The target was the hydrogenase maturation factor HypA from Desulfuribacillus.

Target sequence: MHELSVMSGIIDVVSNSARENGIEKVKKVRLIVGQMSNALPDALQMGFEMLKETGPFTEDAVLEIEFIKTTVKCLDCEYEYHPEEGYIFTCPTCKSIRTEVIDGEQLYVDYYEGDESHDS

Starting minibinder sequence: MIKKRRLSPKELEELAIFLTKLEITDALRQMVDEGEITREEALDVLREMAKDPDRRKLFVKALEDILEEARKEGPPSEFIEVAEEMLEELKQ

Backbone model:
């Protein structure tokens, strides 16, 4: 599963960051995921649950996903829209195929949360 | 006490390189393992993915990491050849 590989990379980076910042238990990871990122939110959630025991996560740790819909701009009439399906973006107003994706390609960690470690 | 942490620019770059390696590997496997596209089609796909100058540096680093890993495990020649050709093209 592609999303399992994606999540493995995310968990590794968060785990390394948490260790370097003295965060012993991570309770939340927040991702920004674009519709065009090729990563499906439900599959990312499944991957997190399968892999979270490999990192510094609490048993009840959550993965929060902000999903960003694809936004396309027509270069002929400047209408902005969210395409419904497919890979060909046809302007619903003027039927032009001259379009530019202006949002929805993101895939990154916004932030994570956890408890700081102390000797006490 | 619960702390909110953002990844550093370096950590974000490491993740971006990792994700780019997954994209490149998927394209090369369609060529080598599945036979669904030709060598030239694989190069064209990689060229299209690397057209954005902001992604070019990530692509170069991802290709370098892929080649380093492949040489340690012994090379599947077609995979290595396409990756090397793309890397040379991007460094011109």
């Amino acid at each position: 599963m592609h999303e399992l590989s994606v999540m493995s990379g995310i968990i590794d980076v968060v785990s390394n960051s948490a260790r370097e910042n003295g965060i012993e238990k991570v309770k939340k990871v927040r991702l920004i995921v674009g519709q065009m990122s090729n990563a499906l939110p439900d599959a990312l959630q499944m991957g997190f649950e399968m892999l979270k025991e490999t990192g510094p996560f609490t048993e009840d740790a959550v993965l929060e996903i902000e999903f960003i819909k694809t936004t396309v701009k027509c270069l002929d009439c400047e209408y902005e829209y969210h395409p419904e399906e497919g890979y060909i973006f046809t302007c619903p107003t003027c039927k032009s195929i001259r379009t530019e994706v202006i949002d929805g390609e993101q895939l990154y960690v916004d932030y994570y949360e956890g408890d700081e470690s102390h000797d006490s | 006490m619960i702390k909110k942490r953002r990844l550093s620019p370096k950590e974000l770059e490491e993740l971006a390189i990792f994700l780019t390696k997954l994209e490149i590997t998927d394209a090369l496997r369609q060529m080598v393992d599945e036979g669904e596209i030709t060598r030239e089609e694989a190069l064209d796909v990689l060229r299209e993915m690397a057209k954005d100058p902001d992604r070019r540096k990530l692509f170069v680093k991802a290709l370098e990491d892929i080649l380093e890993e492949a040489r340690k495990e012994g090379p599947p020649s077609e995979f290595i050849e396409v990756a090397e050709e793309m890397l040379e093209e991007l460094k011109q």

All structures and outcomes described here were computed, and none was measured experimentally.

## Step 1: Positions 2 and 4

In the first strand of the starting design, which served as the initial template, isoleucine 2 was changed to lysine and lysine 4 to arginine. Predicted binding was essentially unchanged. Both new residues formed salt bridges with target Glu113, which their predecessors had simply rested against. Arg4 also hydrogen-bonded to target Tyr111 but lay near the target's positively charged Lys28, which may have offset the gains. The template was kept.

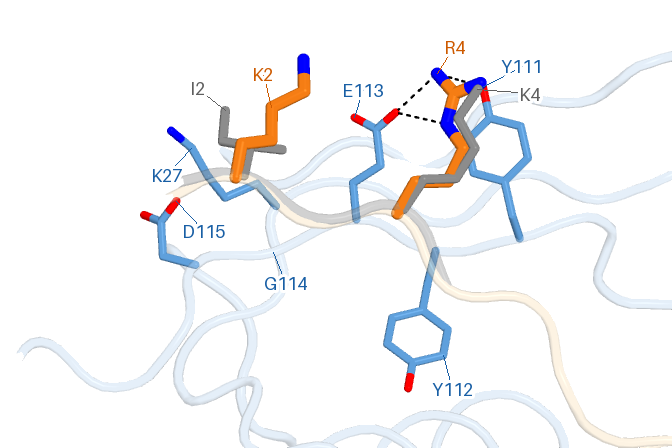
Isoleucine 2 to lysine and lysine 4 to arginine near target Tyr111 and Glu113, with old side chains in gray, new ones in orange and target residues in blue. Each close-up shows one of several predicted models, with close polar atoms joined by dashes; the discussion ignores those that don't recur across predictions.

## Step 2: Positions 4, 7, 11 and 22

The replacements were lysine 4 to glutamate, leucine 7 to valine, glutamate 11 to glutamine and leucine 22 to alanine. The variant ranked far worse and could not be placed reliably on the target. In the template, loop residue Leu7 lay against target Val13, Val109 and Tyr112, while Leu22, in the first helix, met target Ser5 and Val6. Shortening both plausibly removed nonpolar contact, and Glu4 may have been repelled by target Glu113.

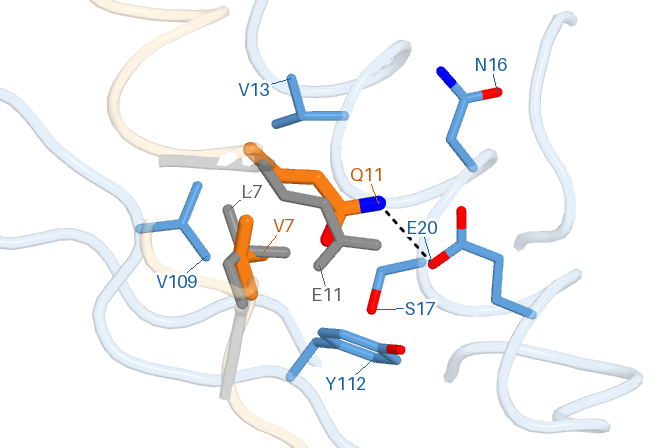
Leucine 7 to valine and glutamate 11 to glutamine, with target Val13, Ser17, Glu20, Val109 and Tyr112.

## Step 3: Positions 15 and 22

Changing leucine 15 to methionine and leucine 22 to threonine, both in the first helix, greatly reduced predicted binding. Met15 preserved the contacts with target Ile10 and Val13, but the shorter, more polar Thr22 only grazed target His2, Ser5 and Val6. This suggested position 22 as the larger cost, and a new hydrogen bond from binder Asp26 to target His2 did not make up the deficit.

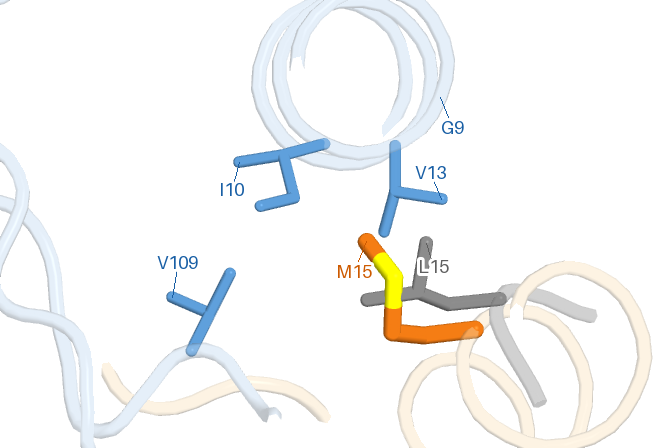
Leucine 15 to methionine beside target Gly9, Ile10 and Val13.

## Step 4: Positions 4 and 27

With lysine 4 changed to arginine and alanine 27 to leucine, the design ranked about level with the template, which was retained. Arg4 again bonded to target Tyr111 and Glu113 while approaching Lys28, and binder Lys3 gained contact with target Ile23. Position 27, in the first helix, had no persistent target contact as either residue.

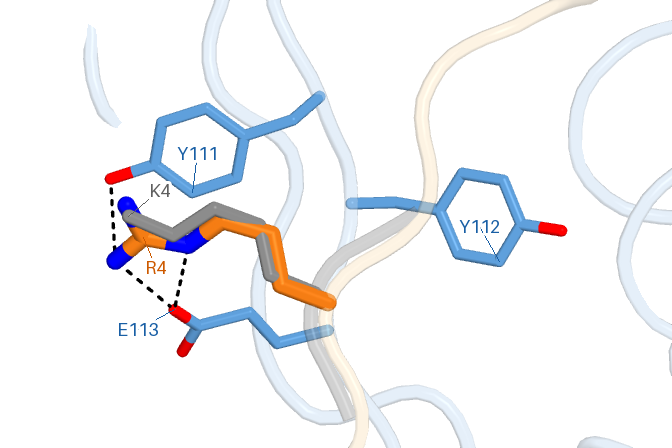
Lysine 4 to arginine beside target Tyr111, Tyr112 and Glu113.

## Step 5: Positions 5 and 15

Arginine 5 to glutamine, combined with leucine 15 to threonine, underperformed in silico. Like the arginine, Gln5 lay against target Asn21, Ile23 and Tyr112 and paired with the Tyr112 backbone, an interaction that needs no particular side chain. Thr15, however, lost target Ile10 and scarcely reached Val13. The likelier cause was therefore a small polar residue facing a hydrophobic patch.

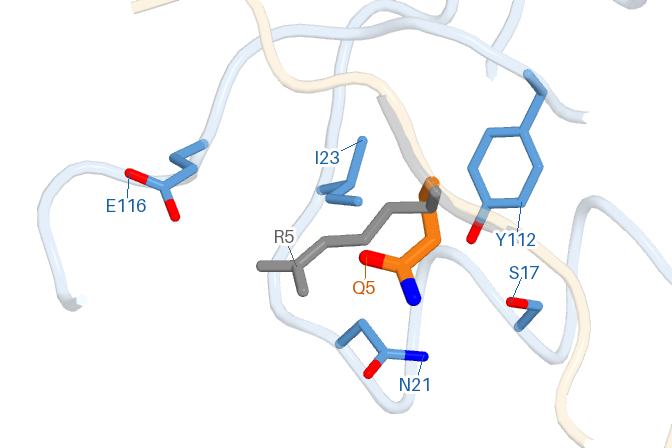
Arginine 5 to glutamine among target Asn21, Ile23 and Tyr112.

## Step 6: Positions 7 and 11

Leucine 7 was changed to tryptophan and glutamate 11 to lysine. Predicted binding fell sharply, and no dependable binding mode emerged. The bulky indole may not have fitted between target Val13, Val109 and Tyr112. A lysine could in principle have complemented target Glu20, near position 11, but its own effect could not be separated.

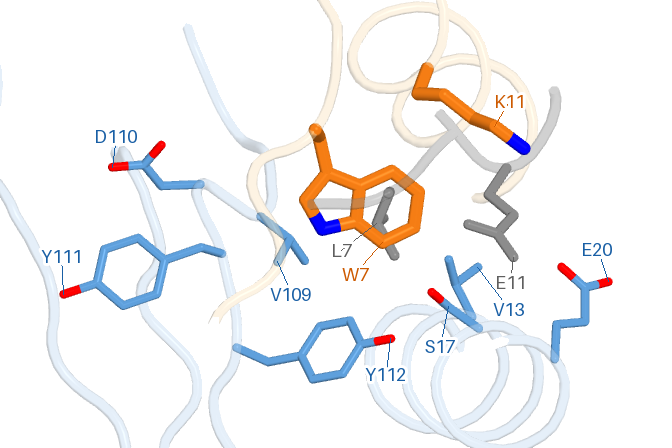
Leucine 7 to tryptophan and glutamate 11 to lysine, with target Val13, Glu20, Val109 and Tyr112.

## Step 7: Positions 6, 12, 19 and 22

This step changed arginine 6 to isoleucine, leucine 12 to asparagine, leucine 19 to tyrosine and leucine 22 to proline. It ranked far worse, with the binder's placement left uncertain. Isoleucine could not reproduce the salt bridge and hydrogen bond from loop residue Arg6 to target Asp110. Tyrosine may have crowded the site of Leu19 against target Val6 and Leu107, and proline probably disturbed the first helix.

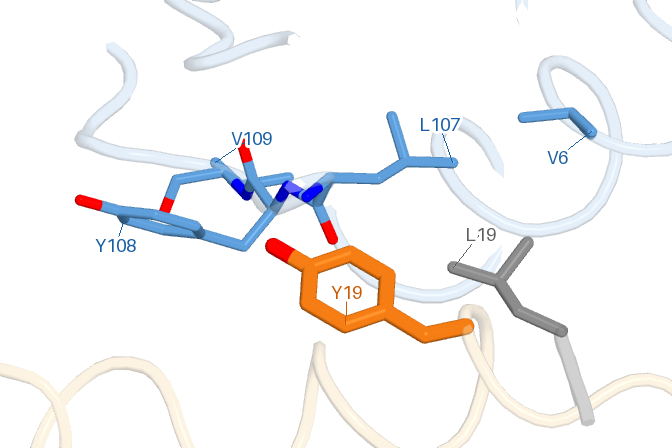
Leucine 19 to tyrosine, laid onto the template's pose, near target Val6, Leu107 and Val109.

## Step 8: Positions 5, 11, 12 and 49

Four replacements were combined: arginine 5 to lysine, glutamate 11 to glutamine, leucine 12 to glutamine and methionine 49 to arginine. Predicted binding improved, and the variant became the template.

Lys5 kept the arginine's contacts. Whereas Glu11 had placed a negative charge near target Glu20, the neutral Gln11 hydrogen-bonded to it, remained against Ser17 and also reached Val13. Gln12 hydrogen-bonded to the backbone of target Val109, a residue the leucine had only brushed. In the second helix, where Met49 had made no lasting contact, Arg49 formed a salt bridge with target Glu105. Binder Leu7 lost contact with target Tyr112. A better match to the target's acidic residues was a reasonable explanation, although no replacement could be credited alone.

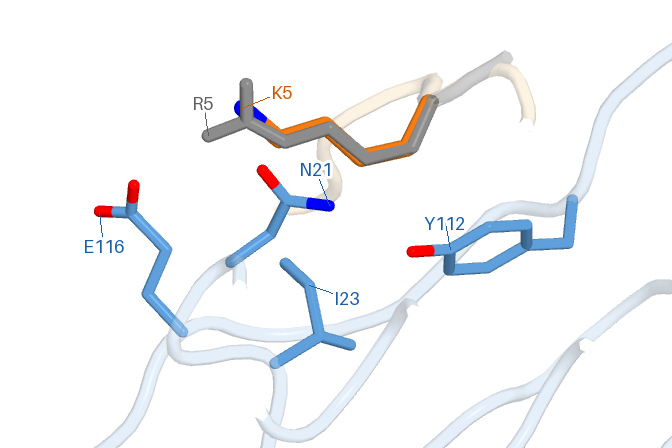
Arginine 5 to lysine beside target Asn21, Ile23 and Tyr112.

## Step 9: Positions 2, 18, 21 and 71

A variant changing isoleucine 2 to alanine, phenylalanine 18 to isoleucine, lysine 21 to leucine and arginine 71 to glycine underperformed badly in silico. The binder shifted, and Ala2 made a backbone hydrogen bond to target Asp115 in place of the contact with Glu113. Phe18 had covered target Gly9, where the absence of a side chain leaves room for a ring, but Ile18 hardly met the surface. Binder Gln11 and Leu22 lost target Val13 and Val6, respectively, while binder Glu23 gained target His2. Positions 21 and 71 made no regular target contact, though glycine may have weakened the third helix.

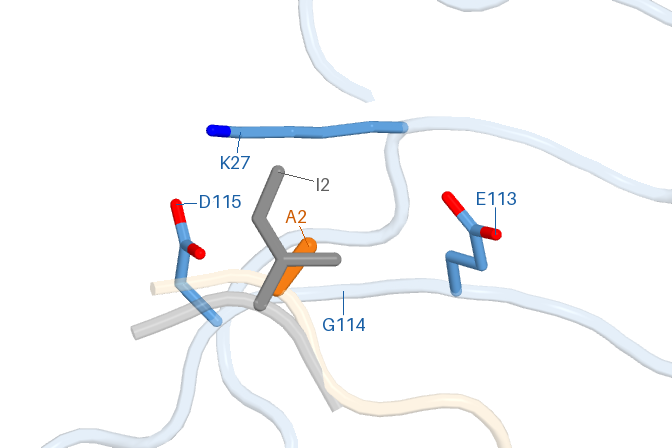
Isoleucine 2 to alanine near target Glu113, Gly114 and Asp115.

## Step 10: Positions 4 and 30

Changing lysine 4 to arginine and glutamine 30 to leucine made no appreciable difference to predicted binding, so neither was adopted. Arg4 bonded to target Tyr111 and Glu113 near Lys28, as before. Position 30, in the first helix, stayed out of steady contact.

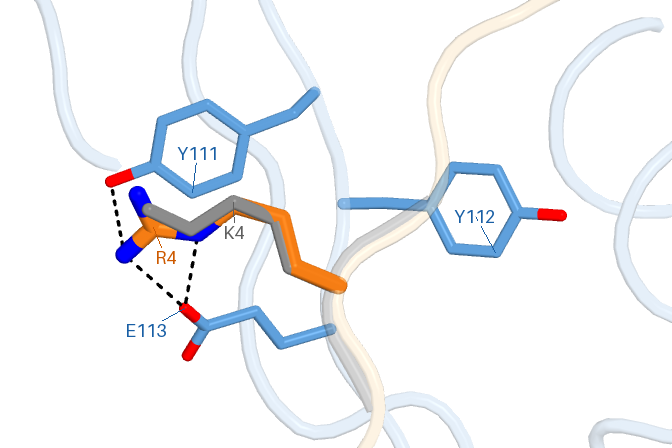
Lysine 4 to arginine with target Tyr111, Tyr112 and Glu113.

## Step 11: Positions 23 and 51

Glutamate 23 to isoleucine in the first helix, together with lysine 51 to arginine in the second, ranked worse than the template. Neither position engaged the target consistently before or after. Binder Gln11 lost its contact with target Val13, but the contacts offered no clear explanation.

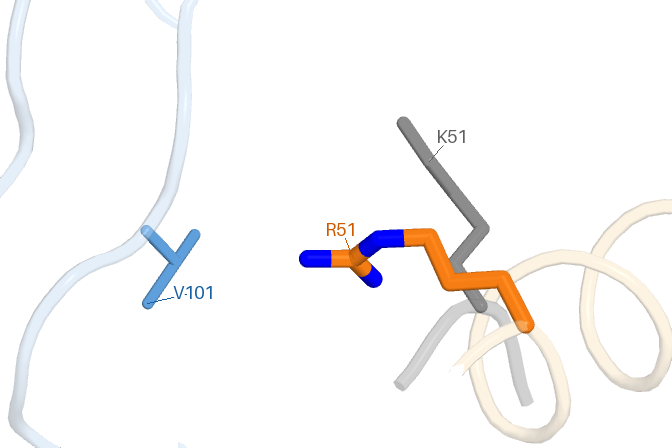
Lysine 51 to arginine, shown with target Val101.

## Step 12: Positions 2, 7, 15 and 49

Here isoleucine 2 was changed to alanine, leucine 7 to phenylalanine, leucine 15 to isoleucine and arginine 49 back to methionine. Predicted binding was strongly reduced. Phe7 reached further than leucine, adding target Ser17 and Tyr112, but may have displaced binder Gln11, which lost target Val13, Ser17 and Glu20. Ile15 no longer met target Ile10, and Ala2 again traded target Glu113 for Asp115. The salt bridge to target Glu105 disappeared, and binder Asp52 now lay near that like charge. A new salt bridge between binder Lys3 and target Glu116 was evidently insufficient compensation.

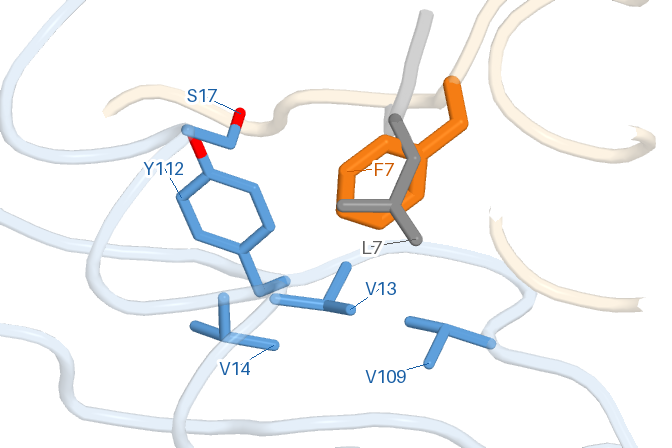
Leucine 7 to phenylalanine among target Val13, Ser17, Val109 and Tyr112.

## Step 13: Positions 7 and 19

When leucine 7 was changed to alanine and leucine 19 to phenylalanine, the design underperformed in silico. Ala7 lost target Val109 and only skimmed Val13, probably leaving the site underfilled. Phe19 kept target Val6 and Leu107 and added Ile10, and binder Leu15 gained target Gly9. Binder Ile2 and Gln11, however, lost target Glu113 and Val13, respectively.

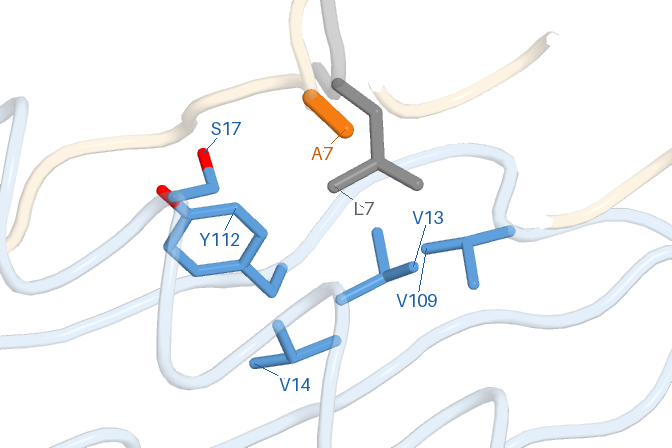
Leucine 7 to alanine among target Val13, Ser17, Val109 and Tyr112.

## Step 14: Positions 27 and 48

Alanine 27 to leucine was paired with glutamate 48 to glutamine. The design ranked better and became the new template. Leu27 still had no stable target contact, whereas Gln48, in the second helix, lightly touched target Val101 and Glu105, which Glu48 had not. Removing a negative charge near Glu105 may have helped. That reading agreed with the neutral result for Leu27 in step 4, although neither replacement was tested alone.

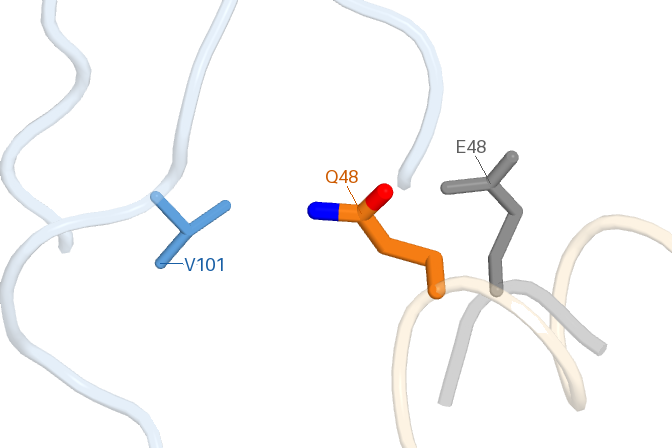
Glutamate 48 to glutamine near target Val101.

## Step 15: Positions 2 and 4

On this template, isoleucine 2 to lysine and lysine 4 to arginine left the ranking about the same and were not retained. The interactions of step 1 returned, including the salt bridges to target Glu113 and the approach to Lys28. Such ion pairs may gain little if they must compete with surrounding water.

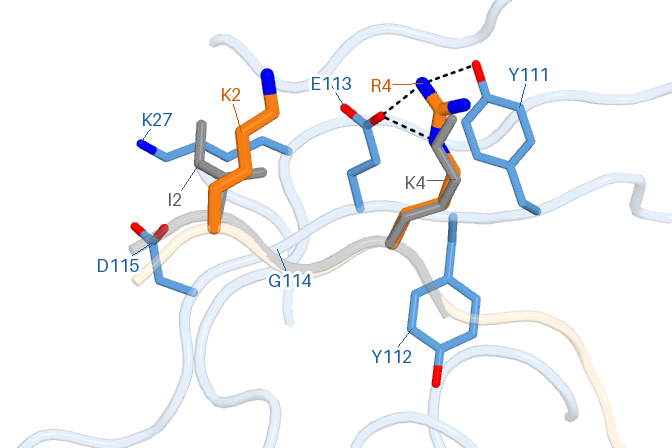
Isoleucine 2 to lysine and lysine 4 to arginine near target Tyr111 and Glu113.

## Step 16: Positions 7, 11, 19 and 60

The replacements leucine 7 to lysine, glutamine 11 to asparagine, leucine 19 to tyrosine and valine 60 to isoleucine markedly reduced predicted binding. The binder moved, and its strand slipped in register: Lys7 took over the pairing with target Tyr112, while Lys5 replaced Lys3 opposite target Gly114. Position 7 thus left target Val13 and Val109, plausibly because that nonpolar site did not suit a charge. The shorter Asn11 lost target Ser17 and Glu20, and Tyr19 exchanged target Val6 for Met36 and Ser37 while keeping Leu107. Position 60, in the third helix, remained outside the interface.

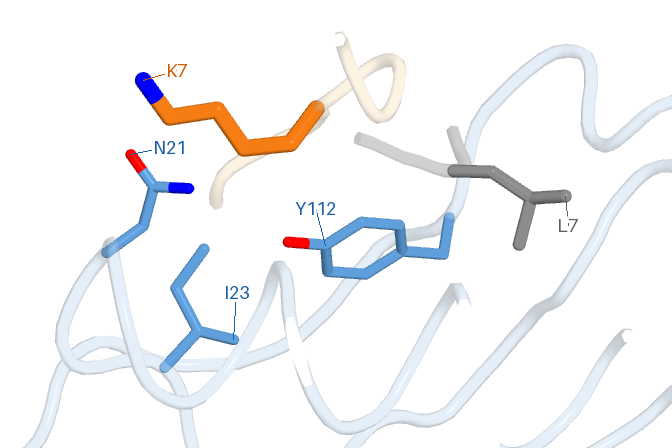
Leucine 7 to lysine, with the old binder laid onto the new pose, near target Asn21, Ile23 and Tyr112.

## Step 17: Positions 19 and 45

Leucine 19 to methionine, with valine 45 to asparagine, ranked far worse. Met19 retained target Val6 and Leu107 and added Ile10. In the second helix, however, Asn45 lost the valine's contact with target Tyr87, and binder Arg49 lost that ring as well. Disruption of this nonpolar contact was the more apparent cause, though a cost from methionine could not be excluded.

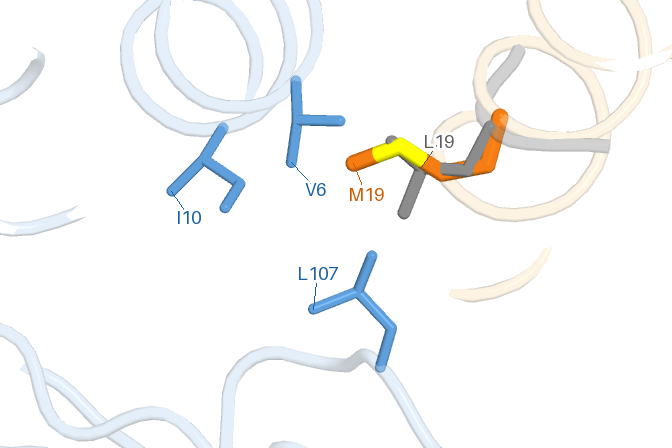
Leucine 19 to methionine beside target Val6, Ile10 and Leu107.

## The resulting design

The best design was the template from step 14, carrying Lys5, Gln11, Gln12, Leu27, Gln48 and Arg49. It ranked better than the start, and its interface was predicted with confidence.

Final sequence: MIKKKRLSPKQQEELAIFLTKLEITDLLRQMVDEGEITREEALDVLRQRAKDPDRRKLFVKALEDILEEARKEGPPSEFIEVAEEMLEELKQ

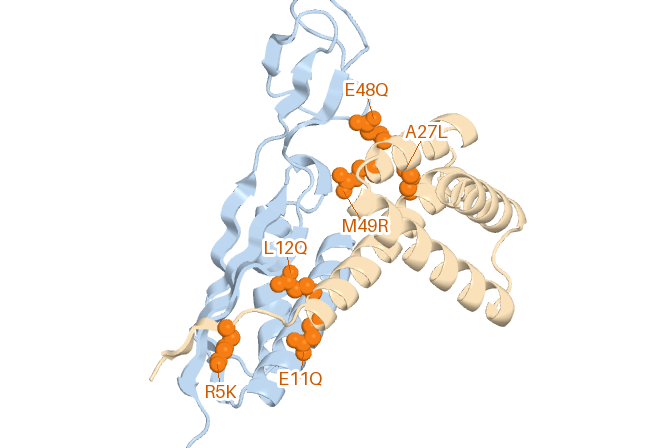
The final complex, with the target in pale blue, the binder in pale orange and side chains that differ from the start as orange spheres.

Because the replacements came in groups, the preferences at individual positions were inferred. The predictions favored a binder strand paired through the backbones of residues 3 and 5 with target Gly114 and Tyr112. Beside it, they favored leucines at binder positions 7, 15, 19 and 22, covering target Val6, Ile10, Val13, Leu107 and Val109, and a flat aromatic ring at position 18 over target Gly9. Every variant that altered one of these nonpolar residues ranked worse, whether the substitute was smaller, bulkier or more polar.

Around this core, the predictions favored a neutral hydrogen-bonding side chain at position 11, long enough to reach target Glu20. In the second helix they favored a nonpolar residue at position 45 against target Tyr87, and a neutral residue at 48 with arginine at 49 near target Glu105. Extra salt bridges to target Glu113 brought no predicted benefit. The features to avoid, on these predictions, were acidic residues facing target Glu20 or Glu105, proline within the first helix, and small or polar side chains at the hydrophobic contacts.